Side-chain swaps in a minibinder against a Rap1a domain protein

The surface covered by this minibinder was a stretch of helix and its flanking loops on a Rap1a immunity protein domain-containing protein from Rhizobiaceae. Glycines and aromatic residues ran along the helix, with acidic residues nearby. All structures here were predicted, and every verdict on binding came from computed assessment of their interfaces rather than from measurement.

Target sequence: MTRLFLAASLLIGASPAFALSGAELQQQDRSFAMGYVQGQIEFWLSTWDDDAEARARKARQTTCINNGQIAPGTFLDTVVAYMSRNPKRLSEPAVAAVLQTLGEICGE

Starting binder, 84 residues: DFEEILEYKFEKARKIMEKQFKEFKEQLAEILSKNDDDYDEDYVKYLLARPVGFTYFFQEYLEFLIDRFKKEEKKKKKKKKKKK

Folding the sequences together gives this model.
Amino acid sequence: MTRLFLAASLLIGASPAFALSGAELQQQDRSFAMGYVQGQIEFWLSTWDDDAEARARKARQTTCINNGQIAPGTFLDTVVAYMSRNPKRLSEPAVAAVLQTLGEICGE
Amino acid sequence: DFEEILEYKFEKARKIMEKQFKEFKEQLAEILSKNDDDYDEDYVKYLLARPVGFTYFFQEYLEFLIDRFKKEEKKKKKKKKKKK
């Protein structure tokens, strides 16, 4: 019973209240920020694209991430470094910096 | 047949969400089955944050699909007005 309520509460808490900006992502607990970014990558790489070049790009990015070459902590640090170079991303949703970083590390 | 493509993309996104949430539930069940001596707070925070980030991006993706649908409907209205 209690475990089901905890899981349901987390799903409810995933609503707009957790629309983190780049700046807000940097302020999060490190373990939370790592998971937040990982979840966004997992969704992005799961989506289907109409364009064959886009599908091939996601396949390369999936291989890059899934081979475990980039630890979640290292990826998060790279996102933070990207935002230091591109401070406009601090006021934008964090997902923009995440996708740009993915493209820089694993290819467009 | 833009409407068919949109329905297909919506159904794919729904199936992605269902599959991923089943995986989240299984991982949470595994963690909740452990005793206090094996509890890794940092790893639990990481696992719980994944559905938060995943769900946010899913919402953005649905908004993107809805926006494309509205744009295509506007194009159809303009095309019909030109033929009259």

The binder's second helix made most of the contacts, running from K45 beside target D29 to Y61 against target F43 and T47. From its first helix, K9 and K12 reached the target loop carrying W48 and D50. Every swap below was made in the binder and compared with the baseline, the best design up to that point.

In the first trial, G53A was predicted to impair binding severely. Binder G53, in the second helix, had only grazed target Y36, G39 and Q40, yet with alanine there was no reliable model of the complex. The helices probably approached too closely here to admit even a methyl group.

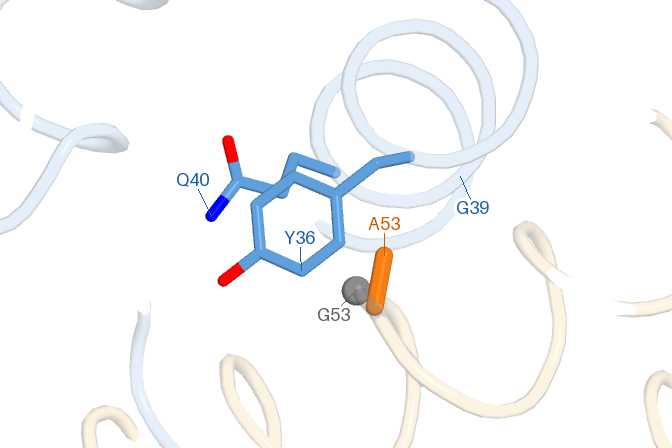
G53A beside target Y36, G39 and Q40, with the old side chain gray, the new one orange and target residues blue. These views use one predicted model apiece and draw its polar contacts as dashes; a bond that most other predictions lack is treated as absent in the text.

F57V was predicted to be neutral and was not kept. Binder F57 had lain against target Q40, F43, W44, V95 and L99, whereas the shorter valine reached only Q40 and F43. Binder M17 gained contact with target F43 as a few contacts elsewhere disappeared. Filling this largely hydrophobic pocket with a ring was apparently unnecessary.

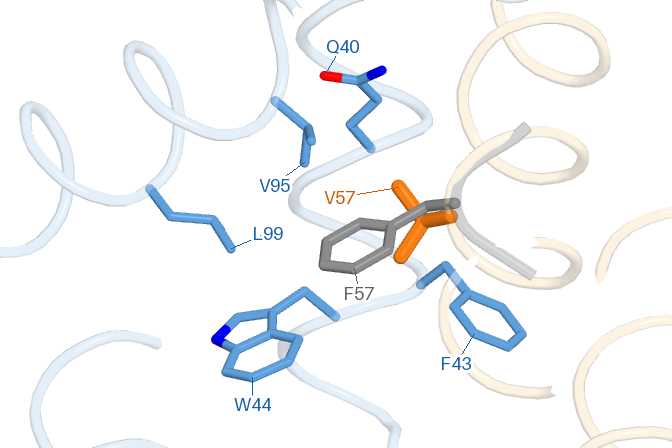
F57V with target Q40, F43, W44, V95 and L99.

The F57Y variant was expected to be a weaker binder. Tyrosine touched the same target residues as phenylalanine, so the contacts did not explain the difference. One possibility was that its hydroxyl lengthened a rigid side chain and lacked a hydrogen-bond partner in the pocket.

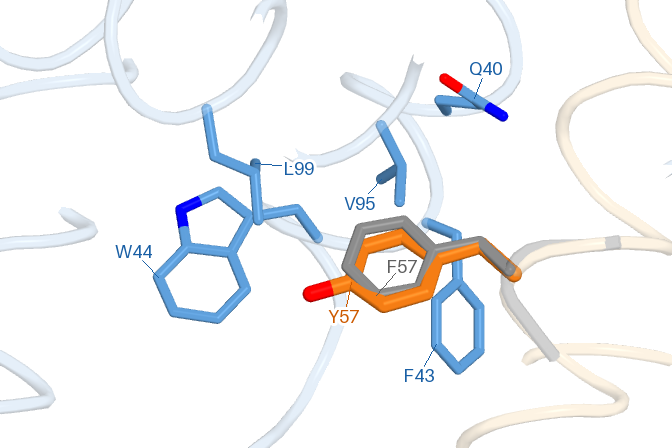
F57Y with target Q40, F43, W44, V95 and L99.

D42L, in the binder's second helix, was predicted to be deleterious. The aspartate had made a backbone hydrogen bond with target S31, which leucine merely brushed. The binder shifted, its V52 leaving target F18 and its Y56 meeting target P16. Since F57V had lost the same hydrogen bond without penalty, the shift seemed the likelier cause.

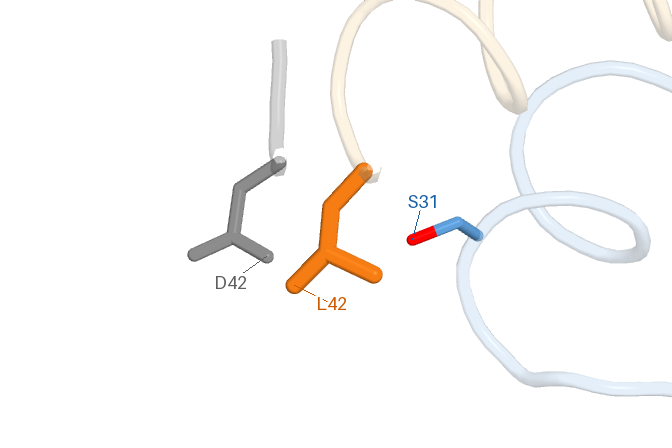
D42L near target S31, with the old binder laid onto the new pose.

Q20S was predicted to improve binding greatly and became the baseline. The glutamine, in the first helix, had been in marginal contact with target E42, and serine touched nothing consistently. Binder I5 and K9 gained packing on target D50 and W48, respectively, while binder I16 left target F43. A shorter side chain may have let the helix settle toward the target loop, although this explanation was indirect.

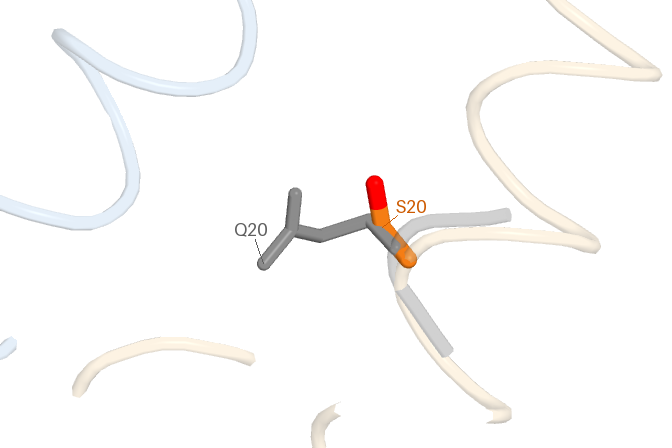
Q20S, with the old binder laid onto the new pose and no target residue close enough to draw.

Applied to this baseline, S20L gave what was expected to be a much weaker binder. Leucine skimmed target E42, much as glutamine had. Binder K9 gained a hydrogen bond to the backbone of target W48 but lost its salt bridge to target D50, and binder I5 also left D50. Binder D42 came near the like-charged target D29. With these neighbours, a larger residue at position 20 seemed to disturb the seating of the helix.

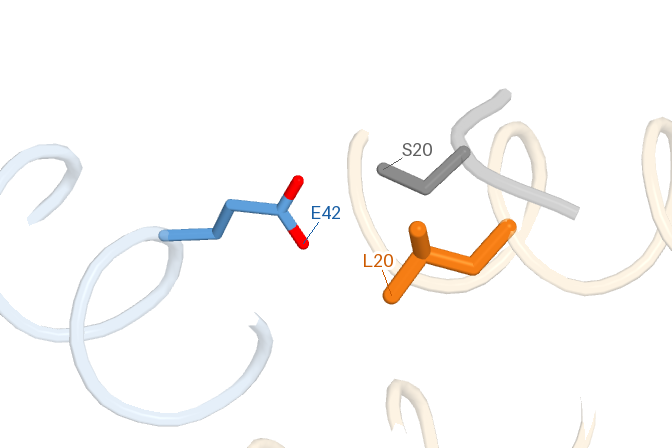
S20L beside target E42.

The combination F54G/E63N/F69Y was predicted to be strongly deleterious. Binder F54 had covered target G39, E42 and F43, and glycine left only faint contacts in that area. N63 lost the glutamate's contact with target I12, and neither residue at position 69 touched the target steadily. The binder moved, and its I5 and K9 lost their packing on the target loop. Replacing a ring with helix-destabilizing glycine was a plausible cause, but no swap was tested alone.

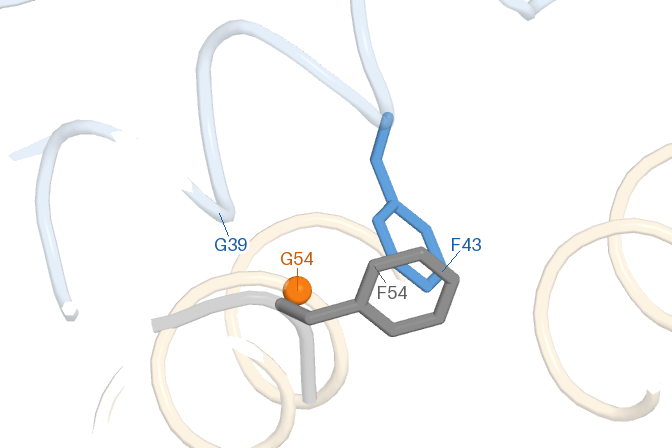
F54G with target G39 and F43, the old binder laid onto the new pose.

Y46F was predicted to leave binding essentially unchanged, and the baseline kept tyrosine. Either ring at this binder position rested on target M34, G35, Q38 and P72, suggesting that the hydroxyl contributed little.

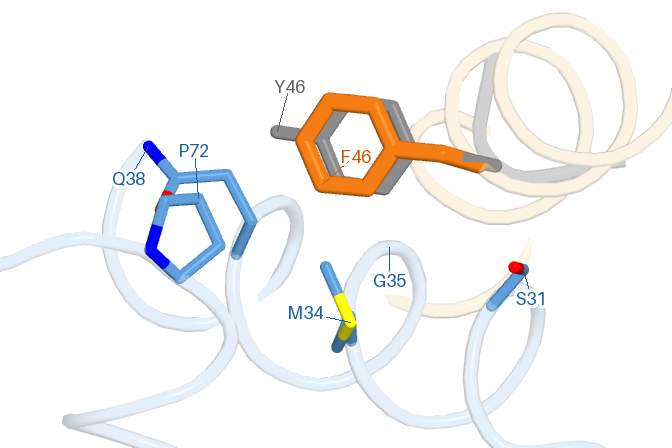
Y46F with target S31, M34, G35, Q38 and P72, the old binder laid onto the new pose.

For A49S, the prediction was a large impairment of binding. Binder A49 had sat against target F32 and G35. Serine retained those contacts and added hydrogen bonds to the backbone of target F32, G35 and Y36, but the binder shifted and its I5 and K9 lost packing on the target loop. The hydroxyl may have been accommodated only by displacing the helix, so additional hydrogen bonds did not make a better interface.

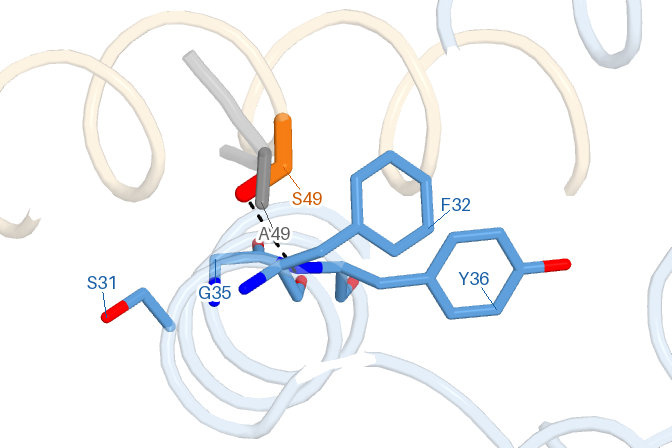
A49S with target S31, F32, G35 and Y36.

With Y46S, the design was expected to be a far weaker binder. Serine was too short to replace the ring over target M34, G35, Q38 and P72, and no dependable binding arrangement emerged. Together with Y46F, this pointed to the broad ring as the useful part of binder Y46.

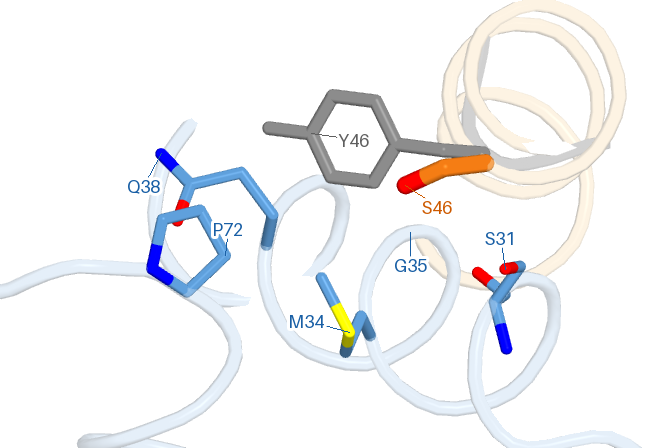
Y46S laid onto the earlier design's pose, with target S31, M34, G35, Q38 and P72.

The swap I66T was predicted to be neutral and was not adopted. Binder I66, farther along the second helix, had touched target A8, while threonine made no lasting contact. This peripheral packing appeared dispensable.

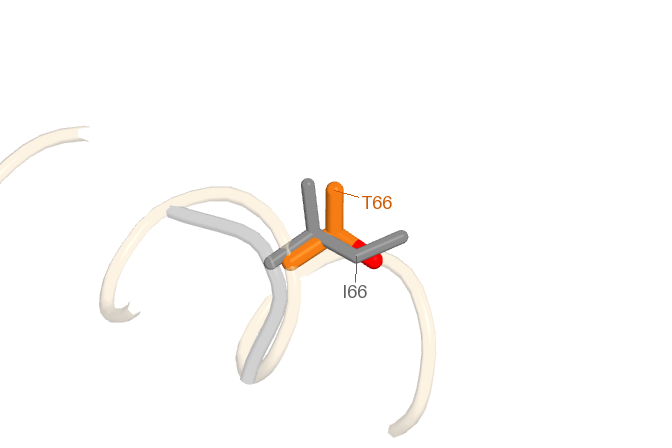
I66T, with the old binder laid onto the new pose and no target residue close enough to draw.

Together, K9I/F54M/F58M were predicted to impair binding sharply. Isoleucine could not reproduce the salt bridge from binder K9 to target D50, and flexible methionines replaced both binder rings at 54 and 58, which had bordered target F43. The complex could not be modelled with confidence, leaving each swap's share unknown.

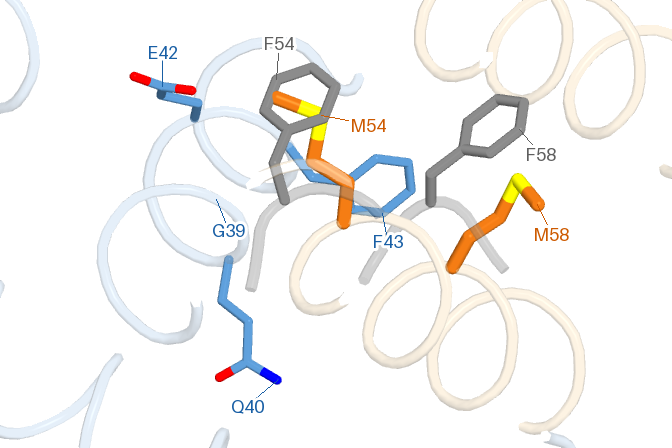
F54M and F58M with target G39, Q40, E42 and F43.

G53F/L62K/E63V was expected to produce a much weaker binder. The new F53 pressed against target Y36, while neither K62 nor V63 maintained its predecessor's contact with target I12. The binder shifted, bringing its F57 onto target Y36 and G39 and pulling its I5 and K12 off the target loop. Crowding at position 53 would agree with G53A, though the other swaps could have contributed.

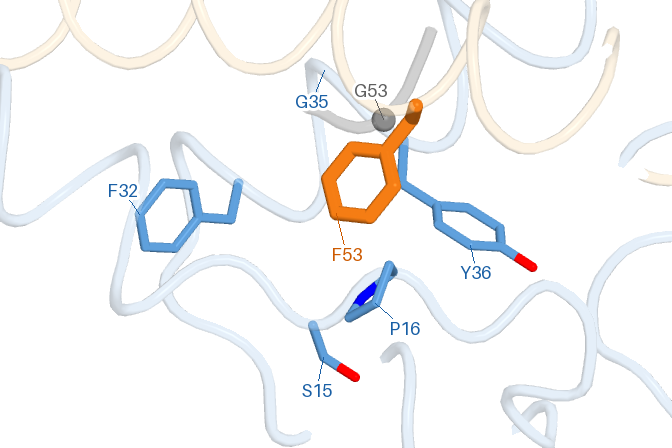
G53F with target S15, P16, F32, G35 and Y36, the old binder laid onto the new pose.

S20L/Y56A/F57M was predicted to be beneficial, and all three swaps entered the baseline. Binder Y56 had touched target A19 and V95; the small alanine lay against target F18 and Y36 instead. M57 preserved the phenylalanine's pocket contacts with a more flexible chain. L20 now packed on target F43, as did binder I16 and M17, while binder F54 lost contact with target E42 and F43.

Because S20L alone had been predicted to be strongly deleterious, its effect evidently depended on its companions. Trimming positions 56 and 57 may have let the helices reseat so that leucine found a hydrophobic partner, but the gain could not be assigned to any one swap.

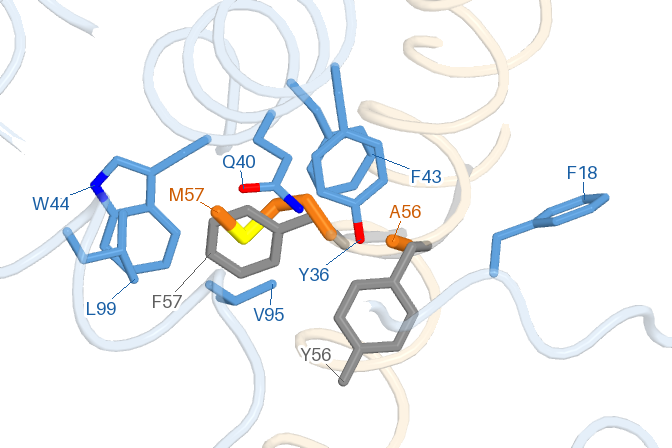
Y56A and F57M with target F18, Y36, Q40, F43, W44, V95 and L99.

On the new baseline, L6Q/D42W/E60Q was predicted to be highly deleterious. Binder position 6 remained away from the target, W42 found target M34, and Q60 only grazed target P93 and V95, where glutamate had packed on V95. Binder I16 and L20 lost target F43, and binder K9 lost its packing on target W48. Loosening of the first helix may have outweighed the tryptophan's new contact, although the responsible swap was not identified.

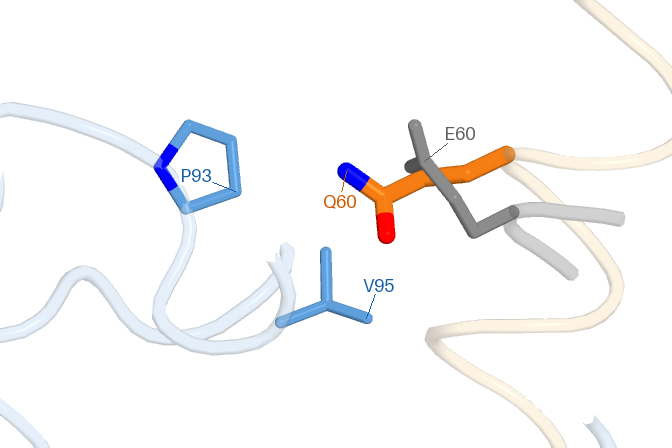
E60Q with target P93 and V95.

I16A/A49G/I66Q was predicted to be neutral overall, so the baseline stood. Binder A16 kept target F43 but no longer reached target S46 or T47. G49 made only light contact with target F32, G35 and Y36, and Q66 formed a hydrogen bond to target S9. Smaller residues at 16 and 49 seemed tolerable, though gains and losses might have cancelled.

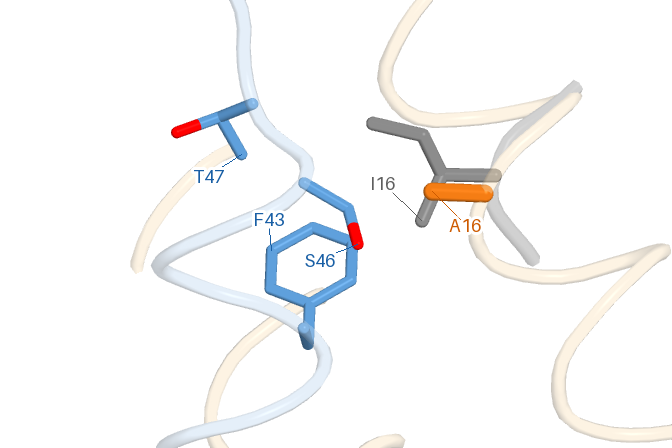
I16A with target F43, S46 and T47.

A far weaker binder was expected from E7Q/K9F/A49W. Binder Q7 lost a marginal contact with target T2, and F9 lay on target T47, giving up the lysine's packing on target W48 and salt bridge to target D50. W49 still met target F32 and G35, but the binder shifted. Both the lost charge pair and bulk at a close helix contact were plausible causes.

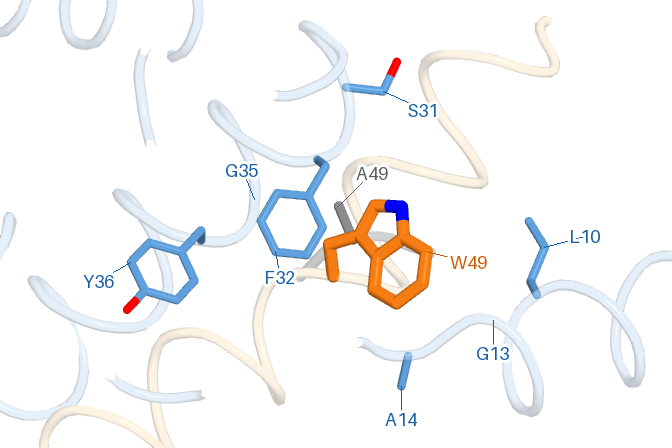
A49W with target L10, G13, A14, S31, F32, G35 and Y36, the old binder laid onto the new pose.

I5K/A49G/M57Q was predicted to have a neutral effect and was not carried forward. Binder K5 scarcely reached target D50, so the opposite charges yielded no salt bridge. The backbone of binder G49 formed a hydrogen bond with that of target Y36. Q57, like the earlier valine, contacted only target Q40 and F43, again suggesting that the rest of the pocket need not be filled.

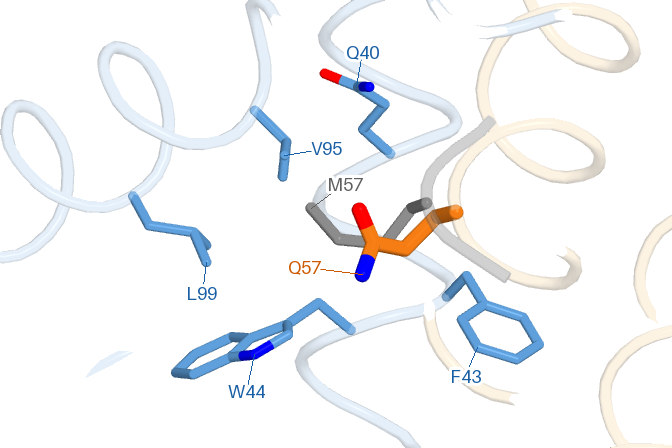
M57Q with target Q40, F43, W44, V95 and L99.

The best design overall was therefore the baseline established by S20L/Y56A/F57M, which differed from the start by Q20L/Y56A/F57M. Its interface was modelled with confidence, and it was expected to be a much stronger binder than the starting design.

Final binder: DFEEILEYKFEKARKIMEKLFKEFKEQLAEILSKNDDDYDEDYVKYLLARPVGFTAMFQEYLEFLIDRFKKEEKKKKKKKKKKK

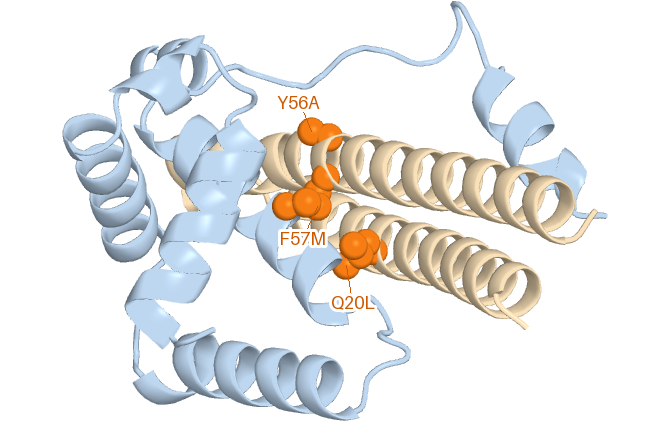
The final complex, with the target pale blue, the binder pale orange and side chains that differ from the start as orange spheres.

Taken together, the predictions favored close approach to the target helix around G35 and G39, with glycine at binder position 53, alanine or possibly glycine at 49, and an aromatic ring at 46. Target F43 was surrounded by hydrophobic binder residues at 16, 17, 20, 57, 58 and 61. Leucine at 20 was favored only alongside A56 and M57; with the original rings at those positions, serine did much better. The best design also kept F54 and salt bridges from binder K9, K45 and R50 to target D50, D29 and E42, respectively, although none was tested by a single swap. Positions 57 and 66 tolerated smaller side chains. The predictions argued against adding bulk at 53, serine at 46 or 49, tyrosine at 57 and leucine at 42, and generally against changes that pulled the binder's first helix away from the target's W48 and D50.